Side-chain substitutions in a minibinder against a bacterial cupin

The target is a bacterial mannose-6-phosphate isomerase-like protein of the cupin superfamily. Its binding site consists mostly of beta strands rich in nonpolar and aromatic residues, along with a few loop residues.

Target sequence: MKVGIYGPRGHDPQGPHIRDEIYVIISGTGTFVKNDERRPFQPLDLLFVEAGATHRFEDFTEDFATWVLFWGPKGGEMLSTSFKN

The starting binder has 92 residues: ETPEEKVERIKRERIGATVARMRAALKSGEMSLEEARRELAEEYGAELEEETPEGLYFETLPKSELPYIVSLFSAQGLPPSDIAEIYDFVFQ

Predicted structure:
């Protein structure tokens, strides 16, 4: 399991994720998009991303920052097809 | 305190200090996110497993350390119902 801080500028360049992830918003506001479903986010929001889900942050303020926590094998616990370490 | 217990205590203290500093500095506008990333990378450089333009990953922990991590979220004000959802999602 890895823990870190994520805070993109202007554009969220994230591609398809291959692990399960959690975001806990630290600061800023914006729009969270997961599998083409849009929702606003604000500090202390909890966002879940299952492995393989497409997601990105859009229209976020310059002070946007979030905790990120991710774990498991690539492709998630139930979807893992290990081809990387 | 064993050497192993000391290492774990220091890690928890560093994570807690990082959260508090980042939250305060970003909210006040005193520090930009880029400045915070640079300072954290300098402070935690040897402990970071991955650094990207988008974020810093400064701790690799087993799932058994989840209670410690969520205690930091609780200190930020994350409610108990959200913490329970985190446990459910992580351990499915």
């Amino acid at each position: 399991m890895k823990v870190g801080i994520y805070g993109p500028r202007g554009h969220d360049p994230q591609g398809p994720h291959i692990r399960d992830e959690i975001y806990v918003i630290i600061s800023g506001t914006g729009t969270f998009v997961k599998n083409d479903e849009r929702r606003p986010f604000q500090p202390l929001d909890l966002l879940f991303v299952e492995a393989g889900a497409t997601h990105r942050f859009e229209d976020f303020t310059e002070d946007f920052a979030t905790w990120v926590l991710f774990w498991g094998p690539k492709g998630g616990e139930m979807l893992s097809t290990s081809f990387k370490n | 305190e064993t050497p192993e217990e000391k290492v774990e205590r220091i890690k928890r203290e560093r994570i807690g200090a990082t959260v508090a500093r980042m939250r305060a500095a970003l909210k006040s506008g005193e520090m930009s996110l880029e400045e915070a990333r640079r300072e954290l990378a300098e402070e935690y450089g040897a402990e970071l497993e991955e650094e990207t333009p988008e974020g810093l990953y400064f701790e690799t922990l087993p799932k058994s350390e989840l209670p410690y991590i969520v205690s930091l979220f609780s200190a930020q004000g994350l409610p108990p119902s959200d913490i329970a959802e985190i446990y459910d999602f992580v351990f499915q």

All structures and binding changes described here are computed predictions, not measurements. Each step makes one substitution in the template, meaning the best design so far. Residues belong to the binder unless marked as the target's.

Does V90W weaken or strengthen the binder's predicted grip? It weakens it. In helix 4, V90 rests against target W71, and with tryptophan there the binder cannot be placed reliably. The double ring is probably too large for the space.

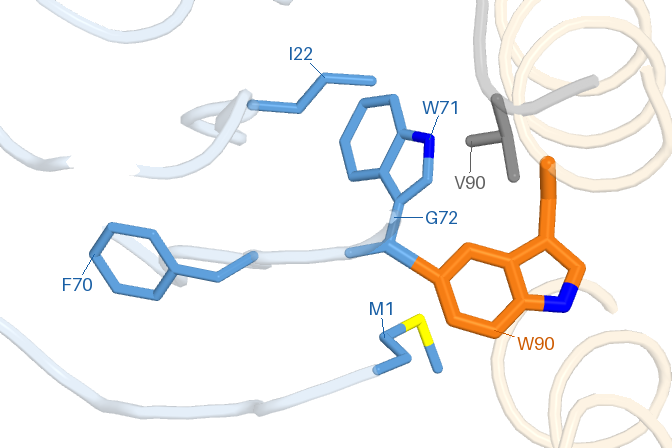
V90W is shown near target I22, F70 and W71, with the old side chain gray, the new one orange and target residues blue. These views use one predicted model apiece and draw its polar contacts as dashes; only those that persist from model to model count as bonds in the text.

In which direction does S32Y push predicted binding? Nowhere; it stays about level. Neither serine nor tyrosine makes lasting contact with the target from this loop position, so the template keeps S32.

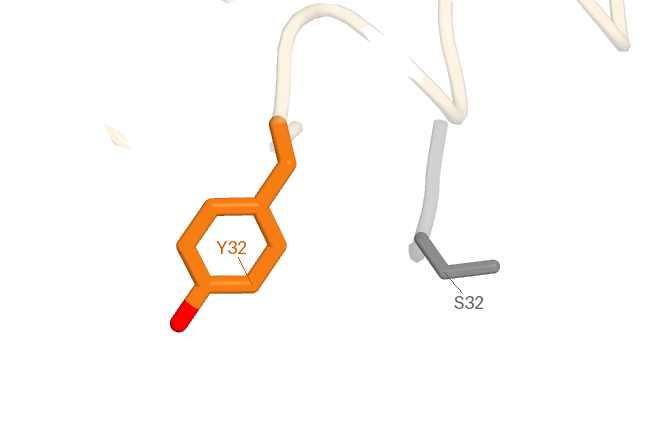
S32Y is shown with the old binder laid onto the new pose and no target residue close enough to draw.

Is the F73Q variant predicted to bind more strongly? No, it appears to bind more weakly. F73, in helix 3, lies against target V24 and W67, while the glutamine variant has no dependable pose. A polar amide is probably a poor match for these nonpolar partners.

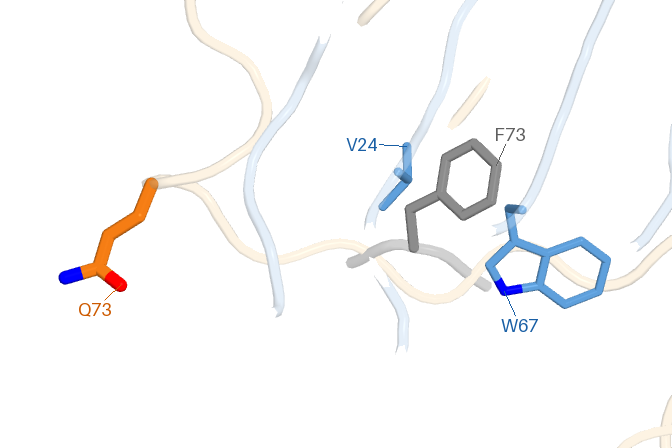
F73Q is laid onto the earlier pose beside target V24 and W67.

Does I69S leave modelled binding better or worse than the template's? Worse. I69, in helix 3, only grazes target M1, V3 and L69, yet serine leaves the binder's placement uncertain. Nonpolar bulk here may help support the surrounding interface.

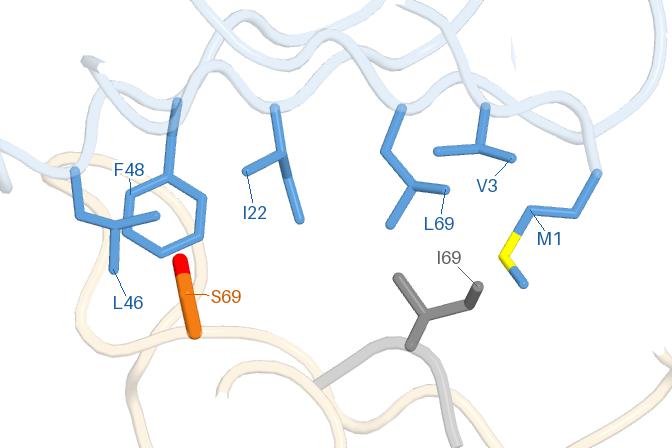
I69S is laid onto the earlier pose near target M1, V3 and L69.

Does E59I improve or worsen predicted binding? It improves it, and I59 joins the template. This strand 2 position keeps its backbone hydrogen bond to target V3, and isoleucine adds side-chain packing against that valine. Branched at its beta carbon, isoleucine also suits strands, which may steady the pairing. Elsewhere, R23 and R37 gain hydrogen bonds to the backbone of target I26 and I5, respectively, and E51 forms a salt bridge with target R19, while E54 leaves target Y6.

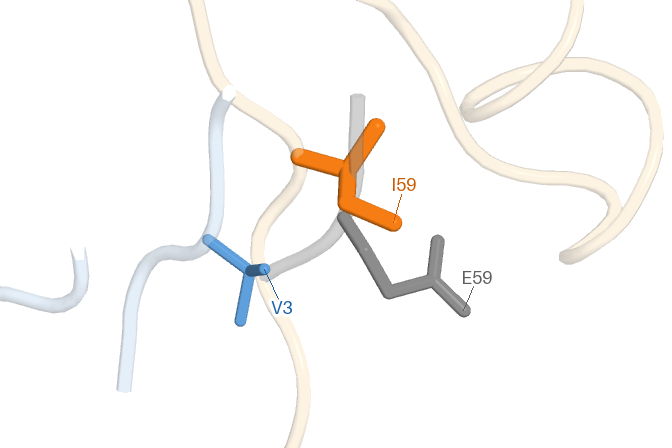
E59I is shown beside target V3.

Is L66I expected to loosen or tighten the grip? To loosen it greatly. L66, in helix 3, sits against target M1, and the isoleucine variant has no trustworthy pose. The two residues are the same size, so shape is the likely cause: beta branching is less comfortable in a helix and may fit the methionine poorly.

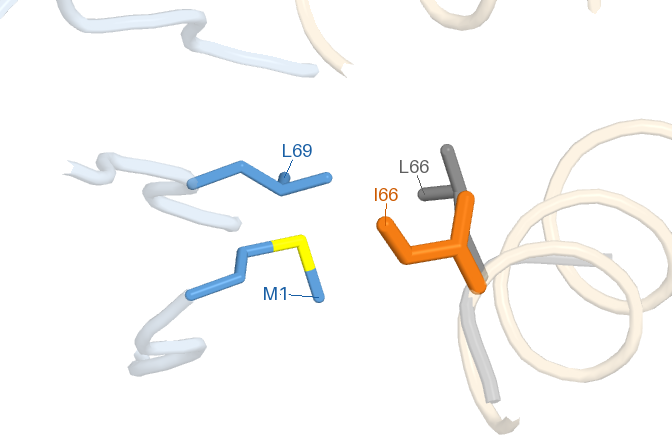
L66I is shown beside target M1 and L69.

Which way does I69L move computed binding? Downward. In helix 3 of the template, I69 now contacts target L69. Leucine keeps that contact and reaches target V3, but L56 loses its contact with target F70. The local gain may come at the expense of the wider fit.

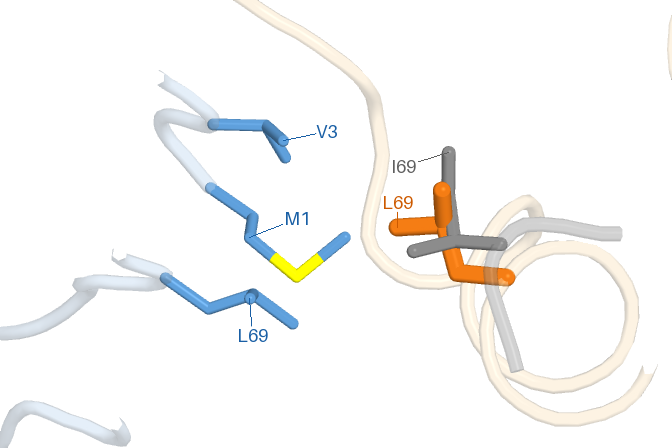
I69L is shown with target M1, V3 and L69.

Is the D82F variant predicted to bind more strongly? Yes, and F82 is carried forward. Both residues meet target L46 from helix 4, but an aromatic ring is probably a better neighbor for leucine than a carboxylate, which is costly to shield from water. R37 also gains packing against target I5, while M22 loses it and R23 loses its hydrogen bond to target I26.

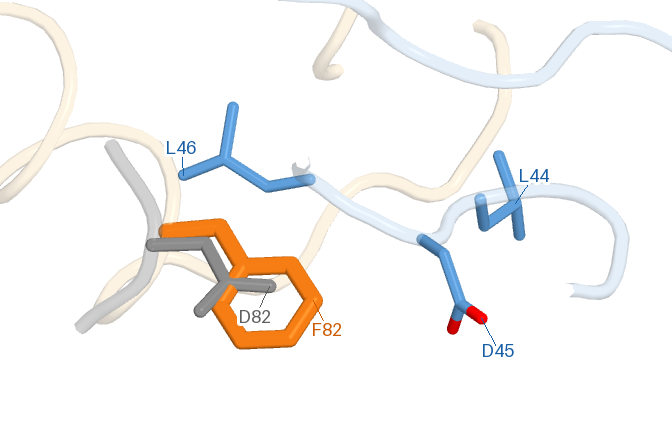
D82F is shown with target L44, D45 and L46.

Is predicted binding better or worse with V90L? Far worse. Valine's contact with target W71 gives way to an uncertain pose. Leucine and tryptophan both fare badly, suggesting that this spot on helix 4 has little spare room.

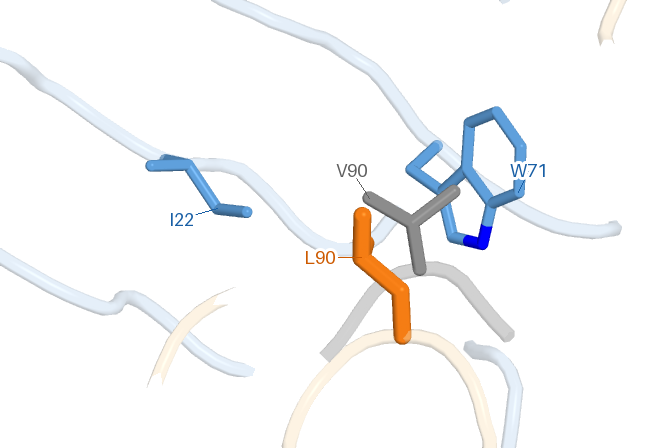
V90L is shown beside target I22 and W71.

Does Q92I improve or worsen modelled binding? It worsens it. At the binder's tail, both residues merely brush target E77. F58 gains contact with target V3, but R37 stops packing against target I5, F73 leaves target L69, and E51 loses its salt bridge to target R19. The local contacts do not explain these distant changes.

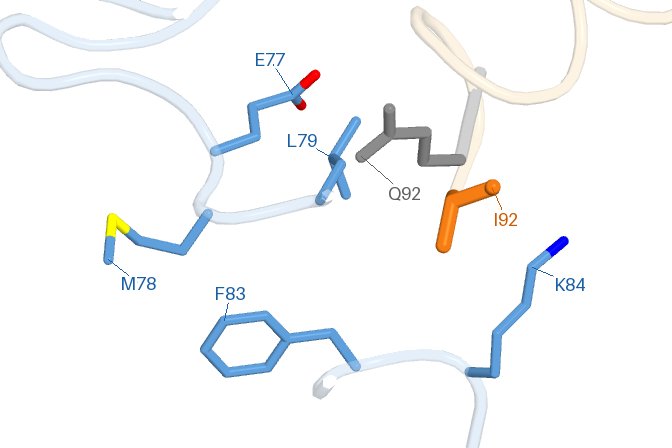
Q92I is shown near target E77, M78 and L79.

Does I59W weaken or strengthen the computed grip? It weakens it. Tryptophan preserves the strand 2 backbone bond to target V3 and lies against target V3 and G4, whereas I59 in this template shows only the backbone bond. M22 and R23 gain contacts too, but L40 parts from target W67. The large ring may disturb the neighboring fit despite the added contacts.

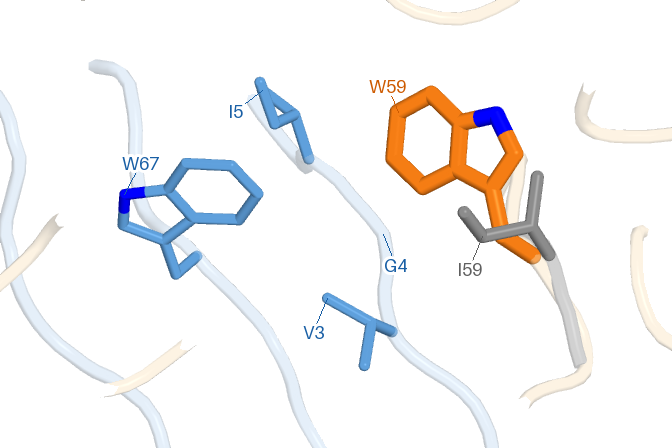
I59W is shown with target V3, G4, I5 and W67.

In which direction does Q76P push predicted binding? Sharply downward. Q76, in helix 3, hydrogen-bonds to target W67, and the proline variant cannot be positioned with confidence. Proline lacks the side-chain amide and tends to disrupt helices, and either could account for the drop.

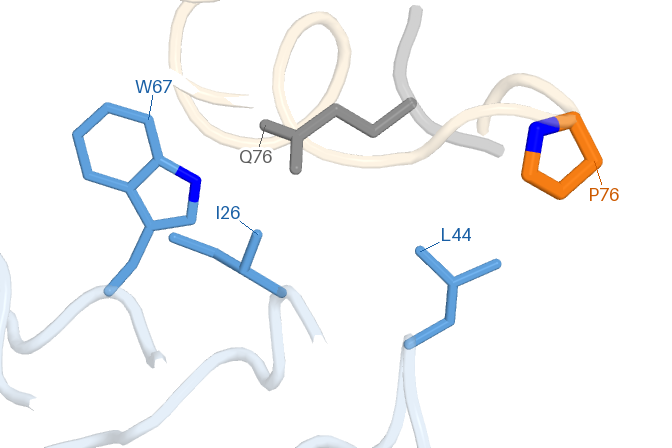
Q76P is laid onto the earlier pose near target I26, L44 and W67.

Is the L33G variant expected to bind more strongly? No, much more weakly. L33, in helix 2, rests on target G7, whereas glycine makes no consistent contact. R37 also loses its hydrogen bond and packing with target I5, and L40 leaves target W67. Removing the side chain and adding flexibility may unsettle this whole face of the helix.

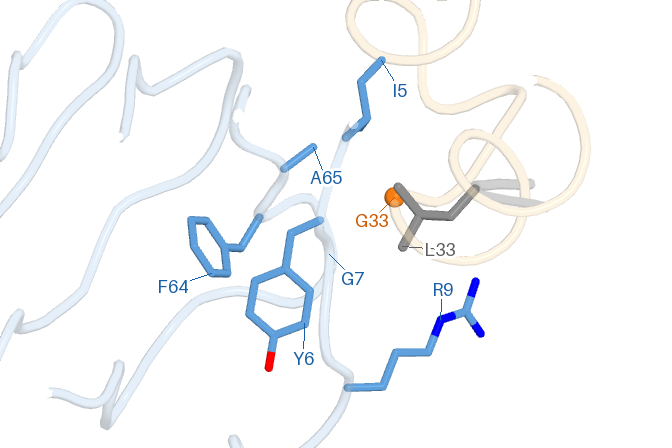
L33G is shown near target I5, Y6, G7 and A65.

Does Q92F leave predicted binding better or worse? Worse. The tail loses its faint contact with target E77, and the ring finds no steady partner. M22 and L40 gain packing against target I5 as R37 loses it, and R23 regains its bond to target I26. These mixed changes offer no clear cause, though both nonpolar replacements for Q92 fall short.

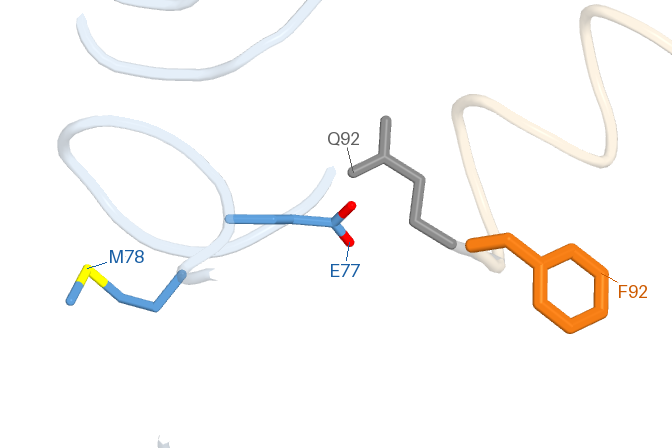
Q92F is shown near target E77 and M78.

Does K63E improve or worsen computed binding? It worsens it. From helix 3, K63 lightly touches target M1, W71 and E77, while glutamate grazes only the first two. Reversing the charge may turn a weak attraction to target E77 into repulsion.

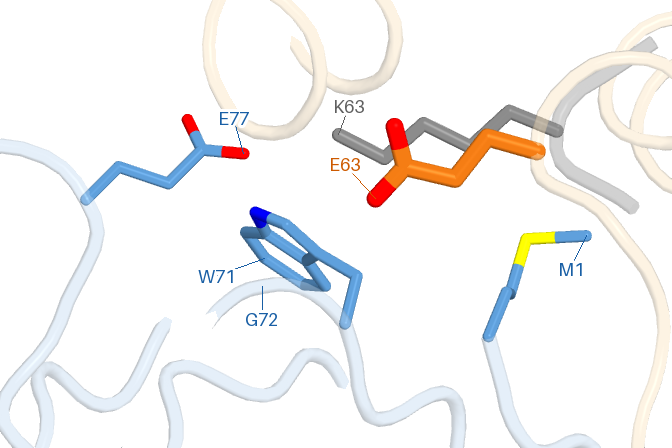
K63E is shown with target M1, W71, G72 and E77.

Does L40Y weaken or strengthen the predicted grip? It weakens it greatly. L40, in helix 2, lies against target W67, whereas tyrosine only skims target V3, G4 and I5. R23 recovers its bond to target I26, but E51 loses its salt bridge to target R19. The longer, rigid side chain probably cannot fit where leucine does.

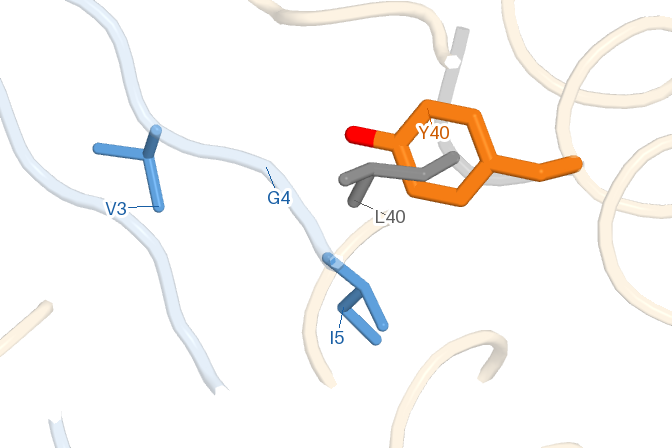
L40Y is shown near target V3, G4 and I5, with the old binder laid onto the new pose.

Which way does F73L move modelled binding? Steeply downward. F73 now spans target V24, W67 and L69 from helix 3, and leucine leaves the pose in doubt. Together with F73Q, this suggests that the site needs the broad, flat ring as well as nonpolar character.

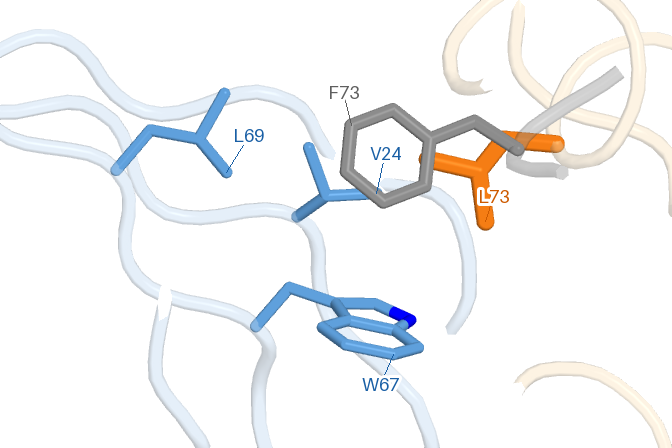
F73L is laid onto the earlier pose beside target V24, W67 and L69.

Is the R37L variant predicted to bind more strongly? Yes, much more strongly, and L37 enters the template. In helix 2, arginine lies against target I5 and hydrogen-bonds to its backbone. Leucine gives up that bond and nestles against target G4 and I5. The pose shifts: L33 trades target G7 for target I5, I26 and A65, while V19 leaves target W67. A compact, uncharged side chain may let the helix settle more snugly on this nonpolar surface.

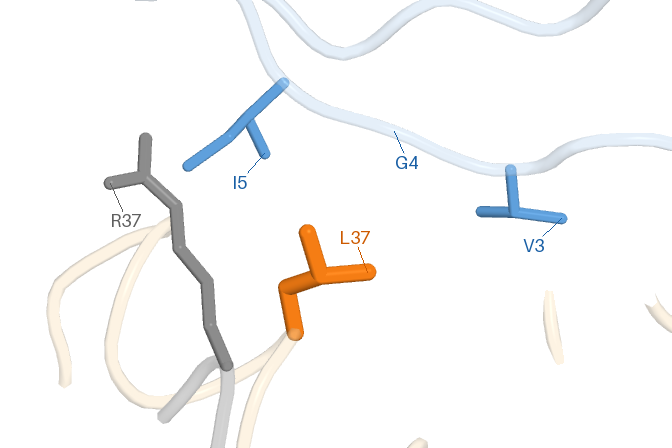
R37L is shown near target V3, G4 and I5, with the old binder laid onto the new pose.

Does I59S leave predicted binding better or worse than the template's? Far worse. The strand 2 backbone bond to target V3 disappears, and serine only brushes target M1 and K2. E49, F58 and I86 gain contacts, but L33 parts from target I5, A65 and T66. Small, polar serine probably holds the strand in place less well than isoleucine.

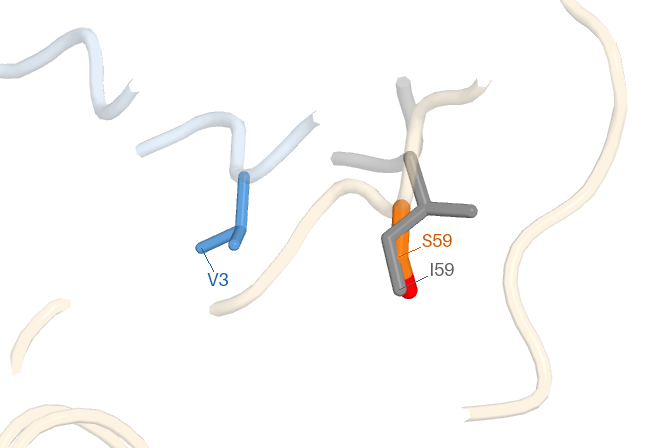
I59S is shown beside target V3.

The best design overall carries E59I, D82F and R37L. It is predicted to bind far better than the start, and its interface is modelled with confidence.

Its sequence is: ETPEEKVERIKRERIGATVARMRAALKSGEMSLEEALRELAEEYGAELEEETPEGLYFITLPKSELPYIVSLFSAQGLPPSFIAEIYDFVFQ

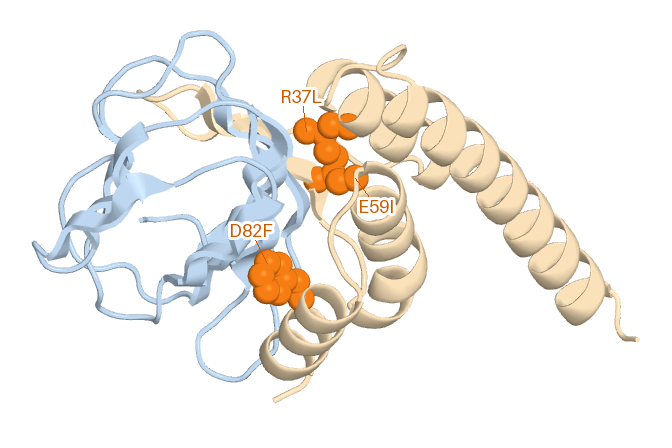
The whole final complex is shown with the target pale blue, the binder pale orange and the side chains that differ from the start as orange spheres.

The predictions favor a binder that pairs a strand with the target's backbone and covers the nearby nonpolar surface with closely fitting side chains. In the best design, Y57, I59 and L61 form backbone hydrogen bonds with target I5, V3 and M1, respectively, and isoleucine outperforms glutamate, tryptophan and serine at 59. Helix 2 does best with leucines at 33, 37 and 40, over the patch around target I5 and W67. Helix 3 favors leucine at 66, isoleucine at 69, an aromatic ring at 73 and a glutamine at 76 that hydrogen-bonds to target W67. Helix 4 favors phenylalanine at 82 against target L46 and a small valine at 90 against target W71.

The predictions argue against charged residues at 37, 59 and 82, extra bulk at 40, 59 and 90, and smaller side chains at 33, 69 and 73. They also disfavor proline at 76, a negative charge at 63 and nonpolar replacements at 92. Shape appears to matter alongside nonpolar character, since even exchanging leucine and isoleucine at 66 or 69 lowers predicted binding.